# Minibinder variants against a Thermotogae dehydratase

The target is 3-hydroxyacyl-[acyl-carrier-protein] dehydratase from Thermotogae.

Target sequence: MNKEEIKKILPHRDPILLVDRVIEKGNDYIIAEKEITSDNPIFKGHFPNYPIYPGVYIIEGMAQAAGLMLLKGEEIPLFLGIDYARFKAEVKPNCVLRYEIKLKEKKQNIVFVDAKAYVDKKLVAKAQLMLGVKG

Starting binder: GLSAEERIAKLAEEISAMNLETEESERRFEELARQMNEAMDEAGVRGVHVTAANGDQVIFARN

A model of the two together, with the target as the first chain:
């Protein structure tokens, strides 16, 4: 699934569309990627002499990948909460951020997911997110 | 017992002492995280930030 196909499912658009492609998708999991390049505008502000991809952007990318797992298009995804987020390493420019999302539990319109982010096969962030769909 | 706020503080202290690098620590953390979310909801606390002993930055956020 390329970025144009992603846009048919998610309502997000640049600069807040934080998933570049889907590698693999099942009914209860998704693997997606975001390229983190040194020309990303966020590094001008975060931080001018010490570029680090912000943790909140990692969490948002996880939520968007989860949305791609759960949504069929024309739906409005809701980011309802974070049970926890853990950041194990800084994400620096010039890497590929790999999201691996698993469905944990579904209760009516509320979905809980286990989310992991990797750089070069090393775990850099882990979270449990609460998501919903308008309806 | 402890008030919800006292339980939050105790849970944060326990997490701050953890080395989150083993399967055993991961299982213990999941249990502590569940207890933290419960205590936060009870106390009306919306955010907690803890640095674990191994350097993991741990954030709990409630709506």
């Amino acid at each position: 699934m390329n970025k144009e196909e992603i846009k048919k499912i998610l309502p997000h658009r640049d600069p807040i569309l934080l998933v570049d492609r889907v590698i693999e998708k099942g009914n209860d999991y998704i693997i997606a990627e975001k390229e983190i390049t040194s020309d990303n505008p966020i590094f001008k502000g975060h931080f001018p002499n010490y570029p680090i991809y912000p943790g909140v952007y990692i969490i948002e990318g996880m939520a968007q990948a989860a949305g791609l797992m759960l949504l069929k298009g024309e739906e409005i995804p809701l980011f309802l909460g974070i049970d926890y987020a853990r950041f194990k390493a800084e994400v620096k420019p010039n890497c590929v951020l790999r999201y691996e999302i698993k469905l944990k539990e579904k209760k009516q319109n509320i979905v809980f997911v286990d989310a992991k982010a990797y750089v070069d096969k090393k775990l850099v962030a882990k979270a449990q997110l609460m998501l919903g769909v308008k309806g | 017992g402890l008030s919800a706020e006292e339980r939050i503080a105790k849970l944060a202290e326990e997490i701050s002492a953890m080395n989150l690098e083993t399967e055993e620590s991961e299982r213990r953390f999941e249990e502590l995280a569940r207890q933290m979310n419960e205590a936060m909801d009870e106390a009306g606390v919306r955010g907690v930030h803890v640095t674990a002993a191994n350097g993991d930055q741990v954030i709990f956020a409630r709506n």

All structures and binding effects here are computed predictions, with no experimental measurements behind them.

## Around target Tyr84, Arg86 and Lys88

The first variant is Leu20→Met/Glu26→Asp/Phe29→Asn/Gln57→Leu. The original Leu20, Glu26 and Phe29 all meet target Arg86, with Phe29 also touching Tyr84, while Gln57 pairs with the target backbone at Phe87. The combination is predicted to diminish binding, so the starting binder remains the parent sequence. No reliable complex emerges, leaving the individual effects unclear.

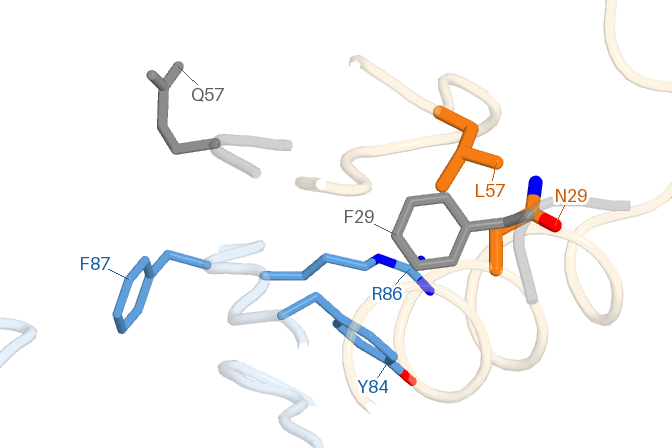
Gln57→Leu and Phe29→Asn laid onto the earlier pose near target Tyr84, Arg86 and Phe87, with old side chains gray, new ones orange and target residues blue. Dashes in these pictures mark polar contacts in a single prediction; the description keeps to bonds found in a majority of the models.

Asp56→Gln neutralizes a binder strand residue that forms salt bridges with target Arg86 and Lys88. Predicted binding is essentially unchanged, and Asp stays. Gln hydrogen-bonds to Arg86 and rests against Lys88, perhaps compensating for the lost charge, though binder Leu20 loses its backbone hydrogen bond to Lys88.

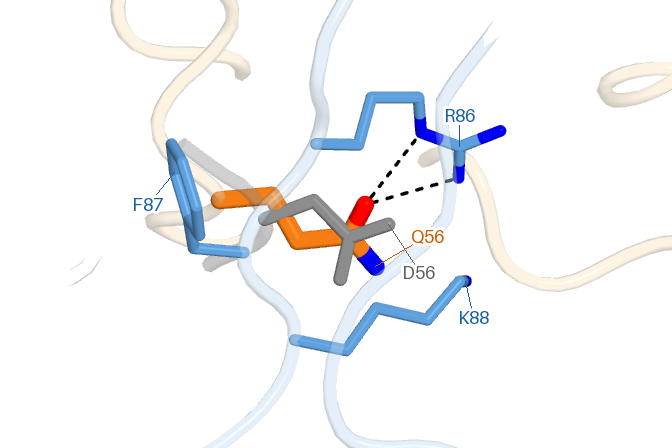
Asp56→Gln beside target Arg86, Phe87 and Lys88.

Phe29→Trp/Glu30→Gln/Phe60→Ala changes three binder residues surrounding target Tyr84; Glu30 also bonds to target Lys126 and Gln128. This is predicted to diminish binding and is dropped. Its placement is uncertain, but enlarging one ring while removing another may spoil the fit around Tyr84.

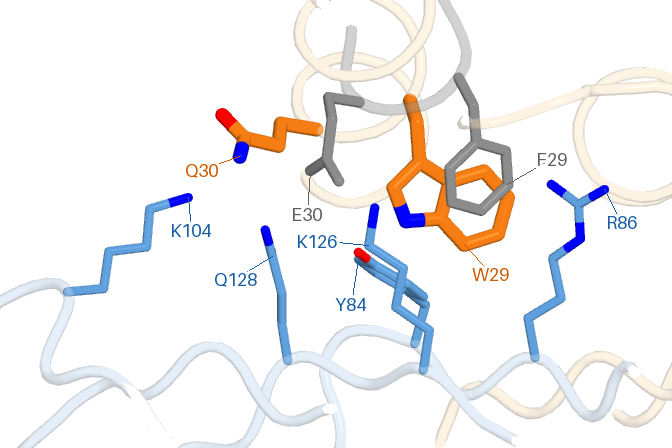
Phe29→Trp and Glu30→Gln with target Tyr84, Arg86, Lys104, Lys126 and Gln128.

Next comes Phe29→Ala/Ala33→Arg/Ala61→Val/Arg62→Gln. Besides Phe29, it alters Ala33, which grazes target Tyr84, Ala61, which pairs with target Ile82, and Arg62, the salt-bridge partner of target Asp83. Binding is predicted to diminish, and the parent sequence stands. Without a dependable model, the missing ring and missing charge are only suspects.

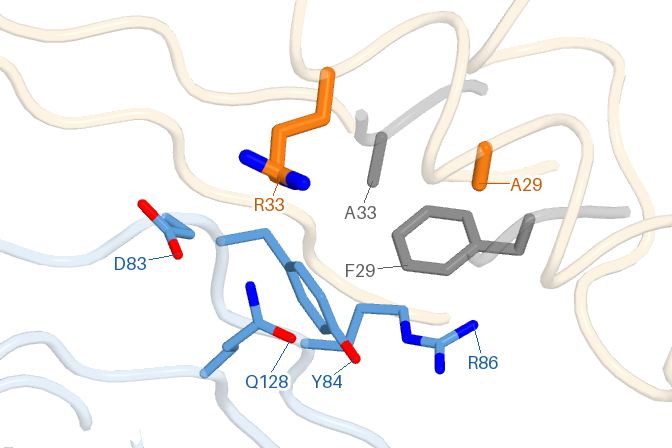
Ala33→Arg and Phe29→Ala near target Asp83, Tyr84, Arg86 and Gln128.

In Val58→Ala/Phe60→Leu/Asn63→His, the outgoing residues touch target Arg86, Tyr84 and the Leu80 backbone, respectively. The set is predicted to diminish binding and is discarded. The binder cannot be placed reliably, possibly because smaller side chains at 58 and 60 cover less of the target.

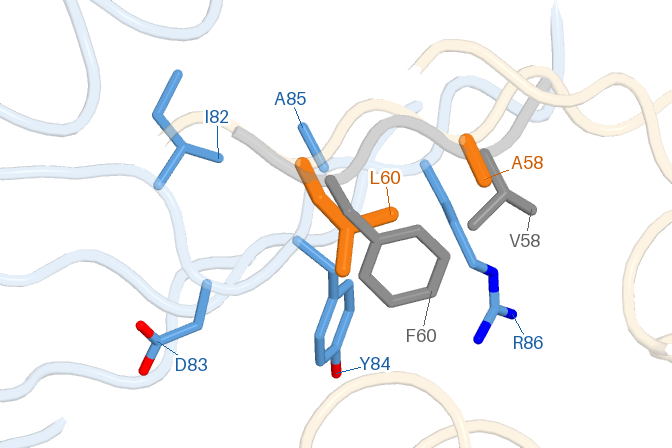
Phe60→Leu and Val58→Ala along target Ile82 through Arg86.

Asp56→Glu lengthens the acid between target Arg86 and Lys88 by one carbon. It is predicted to boost binding and enters the parent sequence. Both salt bridges persist, while binder Leu20 loses its bond to target Lys88 and Glu30 its bridge to target Lys126. The contacts alone do not explain the gain, though extra reach combined with charge may help.

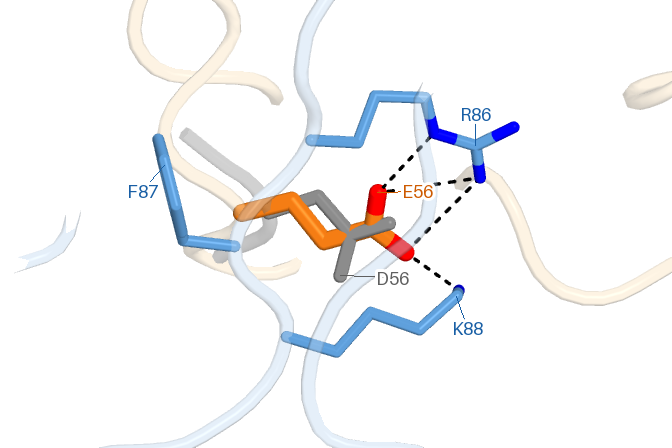
Asp56→Glu beside target Arg86, Phe87 and Lys88.

Glu30→Leu replaces a binder helix residue that lies against target Tyr84 and hydrogen-bonds to it and Gln128. This substitution is predicted to boost binding and is kept. Leu retains only the contact with Tyr84, and binder Leu20 gains a backbone hydrogen bond to target Arg86. A nonpolar neighbor plausibly suits the ring better than a carboxylate, which is costly to strip of water.

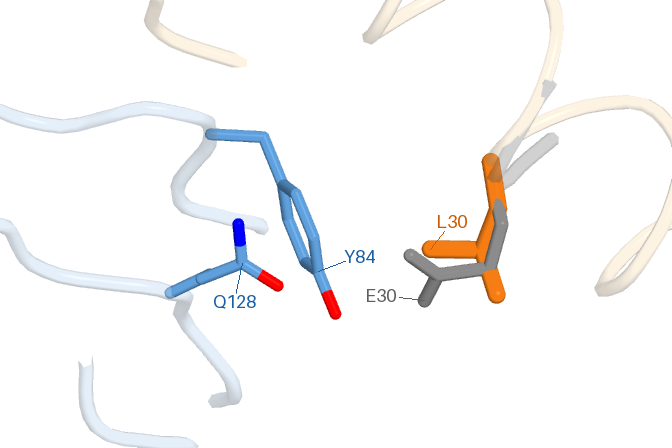
Glu30→Leu with target Tyr84 and Gln128.

## The paired strands and the neighboring helix

Glu26→Asp/Ala33→Ser/Ile59→Leu spans the binder's helix and strand. Glu26 bridges target Arg86 and Lys126, Ala33 now touches Tyr84, and Ile59 contacts Phe87 while pairing with the Ala85 backbone. Together they are predicted to boost binding, and all carry forward. Asp26 bridges only Arg86, Ser33 stays against Tyr84, and binder Val58 draws away from Arg86. Leu59 keeps the backbone pairing but trades Phe87 for target Ile82. That may improve the hydrophobic fit, although no substitution is tested alone.

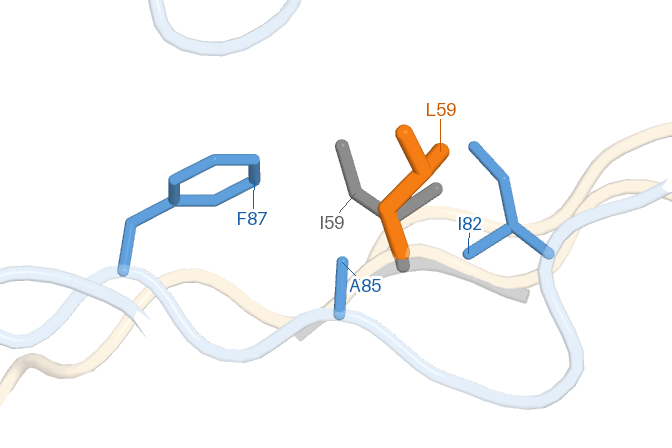
Ile59→Leu among target Ile82, Ala85 and Phe87.

The next variant is Ala12→Ser/Glu13→Ala/Phe60→Tyr/Asn63→Gln. The first two residues have no lasting contact with the target, Phe60 touches its Tyr84, and Asn63 now meets its Leu80 and Phe79 backbone. Binding is predicted to get a boost, making this the parent sequence. Positions 12 and 13 stay off the interface, and Gln63 preserves the Asn contacts. Tyr60 reaches target Asp83 as well as Tyr84, and Leu59 picks up Phe87. Broader coverage may explain the gain, but the credit cannot be divided.

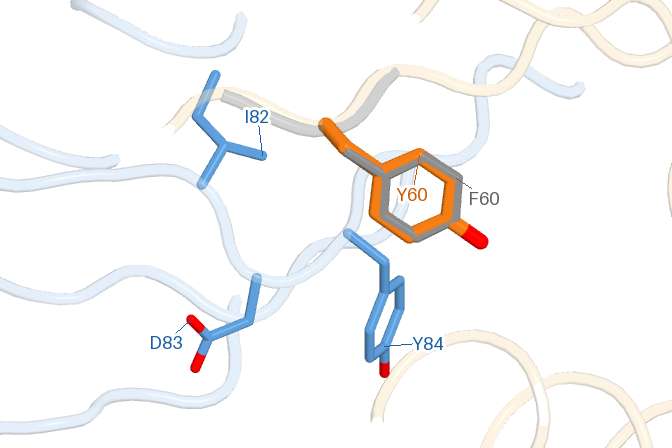
Phe60→Tyr with target Ile82, Asp83 and Tyr84.

Leu30→Ala shortens a side chain resting on target Tyr84. The change is predicted to diminish binding, so Leu stays. Ala makes no sustained contact, suggesting that this position needs enough nonpolar bulk to reach the ring.

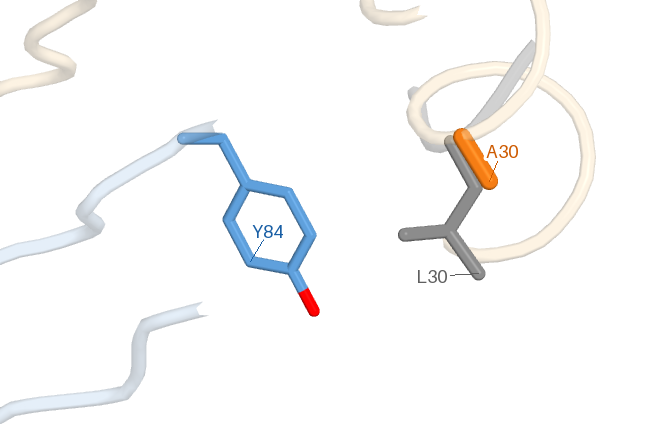
Leu30→Ala opposite target Tyr84.

Phe29→Val/Leu59→Arg/Arg62→His alters the ring against target Tyr84 and Arg86, the leucine against Ile82 and Phe87, and the partner of Asp83. It is predicted to diminish binding sharply and is set aside. No trustworthy arrangement appears; a charge facing hydrophobic residues is one plausible problem.

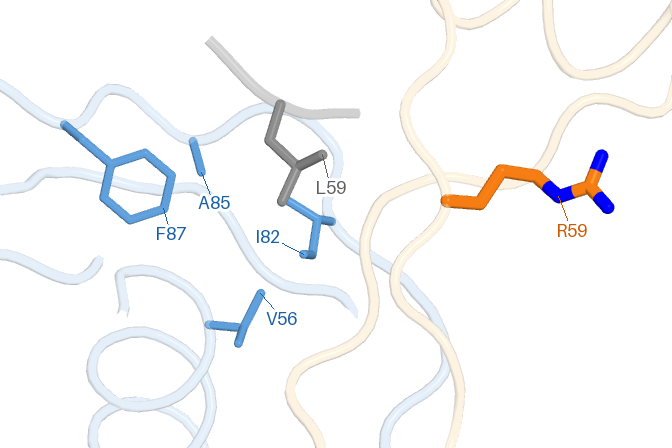
Leu59→Arg laid onto the earlier pose among target Val56, Ile82, Ala85 and Phe87.

## Along the target strand from Phe79 to Phe87

Leu20→Trp/Phe29→Trp/Ala61→Trp places large rings at two positions touching target Arg86 and one against Ile82. Predicted binding diminishes greatly, leaving the parent sequence in place. The geometry is unresolved, but crowding could keep the binder and target strands apart.

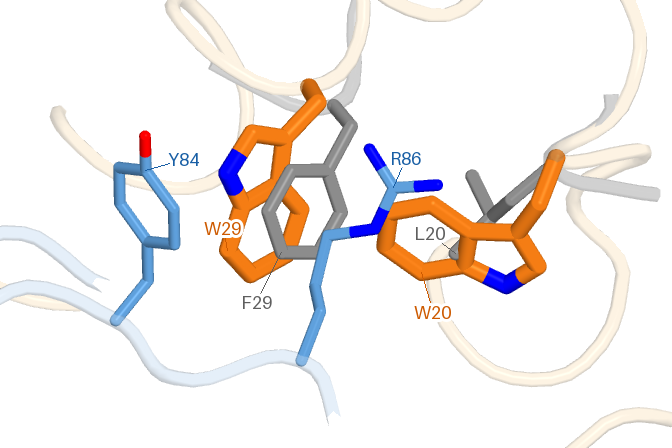
Leu20→Trp and Phe29→Trp laid onto the earlier pose by target Tyr84 and Arg86.

With Leu20→Gln/Gln57→Met/Ala61→Gln/Arg62→Val, the outgoing residues contact target Arg86, Phe87, Ile82 and Asp83, respectively. This variant is predicted to diminish binding markedly and is not retained. It gives no credible complex. The first three contacts involve backbone hydrogen bonds, which the new residues could still make, so poor side-chain fit or the lost salt bridge may be responsible.

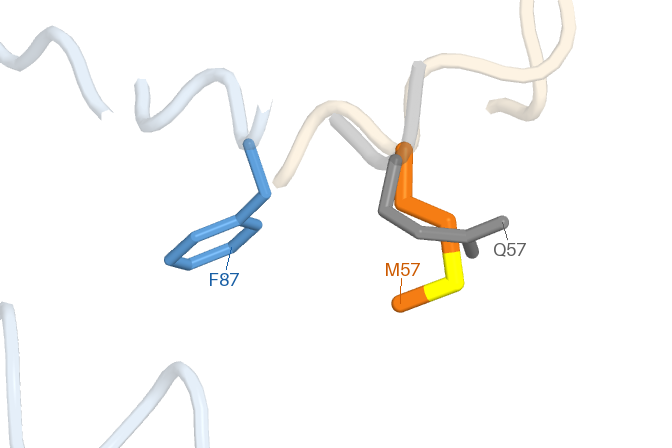
Gln57→Met beside target Phe87.

Phe29→Gln/Tyr60→Met/Ala61→Leu/Gln63→Tyr replaces both binder rings at target Tyr84, plus the residues bonding to the Ile82 and Phe79 backbones. Binding is predicted to diminish steeply, and the parent sequence is unchanged. With no reliable placement, lost aromatic contact and added bulk at the strand's end both remain possible causes.

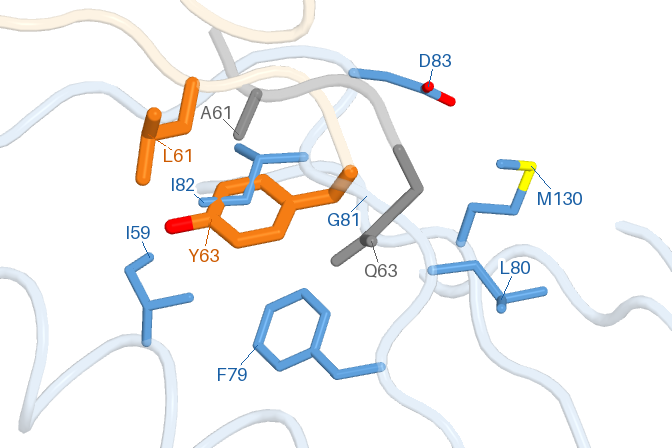
Ala61→Leu and Gln63→Tyr laid onto the earlier pose near target Ile59, Phe79 through Asp83, and Met130.

In Asn37→Tyr/Gln57→Trp/Val58→Trp/Tyr60→Asn, the original Asn37 hydrogen-bonds to the target's Asp83 backbone. Gln57 meets target Phe87, Val58 only brushes Ala85 and Arg86, and Tyr60 covers Asp83 and Tyr84. The combination is predicted to diminish binding substantially and is dropped. The model cannot settle on a complex, perhaps because adjacent tryptophans hinder strand pairing.

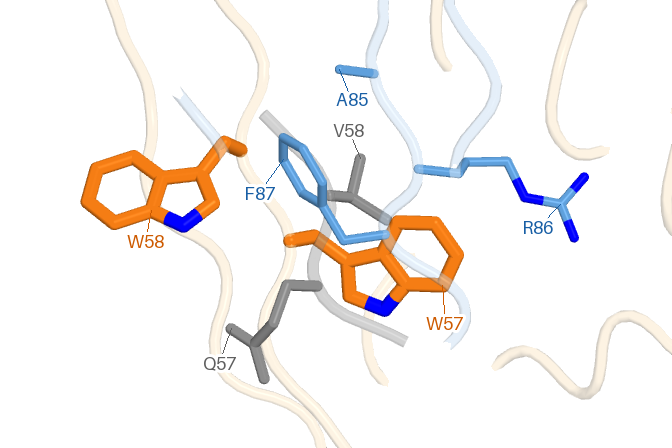
Gln57→Trp and Val58→Trp laid onto the earlier pose by target Ala85, Arg86 and Phe87.

Phe29→Leu swaps the ring touching target Tyr84 and Arg86 for a branched hydrophobic side chain. On its own, it is predicted to diminish binding severely, so Phe stays. No convincing complex remains, suggesting that hydrophobicity is insufficient here: a flat ring may be needed to fit against both tyrosine and arginine. Losing Phe29 could also contribute to the earlier results for variants that replace it.

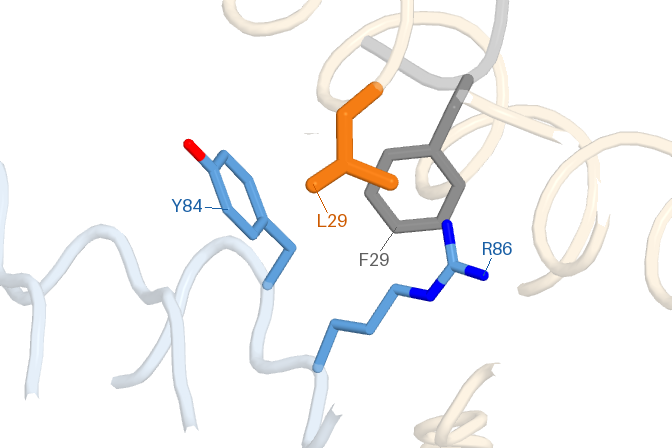
Phe29→Leu with target Tyr84 and Arg86.

## What the predictions favor

The best design is predicted to bind far better than the starting binder, with a confidently modelled interface. It carries Ala12→Ser/Glu13→Ala/Glu26→Asp/Glu30→Leu/Ala33→Ser/Asp56→Glu/Ile59→Leu/Phe60→Tyr/Asn63→Gln.

Final binder: GLSAEERIAKLSAEISAMNLETEESDRRFLELSRQMNEAMDEAGVRGVHVTAANGEQVLYARQ

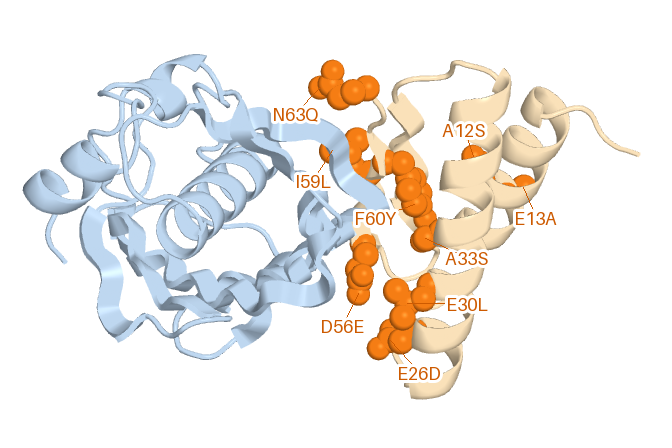
The final complex, with the target pale blue, the binder pale orange and side chains differing from the start as orange spheres.

The predictions favor a binder strand whose residues 57, 59 and 61 pair with the target backbone at Phe87, Ala85 and Ile82. Around target Tyr84, they favor Phe29 and a sizable nonpolar residue such as Leu30, both supported by single substitutions. Facing target Arg86 and Lys88, Glu56 is preferred to Asp or Gln.

The case for the other positions is less direct. The favored design has hydrophobic Leu59 against target Ile82 and Phe87, aromatic Tyr60 and small Ser33 at Tyr84, and Leu20 and acidic Asp26 at Arg86. Its Asn37 and Arg62 engage target Asp83, and Gln63 bonds to the Phe79 backbone.

Above all, the predictions argue against replacing Phe29 or trimming Leu30 to Ala. More tentatively, since these changes come only in combinations, they disfavor enlarging Ala61, putting a charge at 59, removing the ring at 60, losing Arg62 or crowding the binder strand with tryptophan.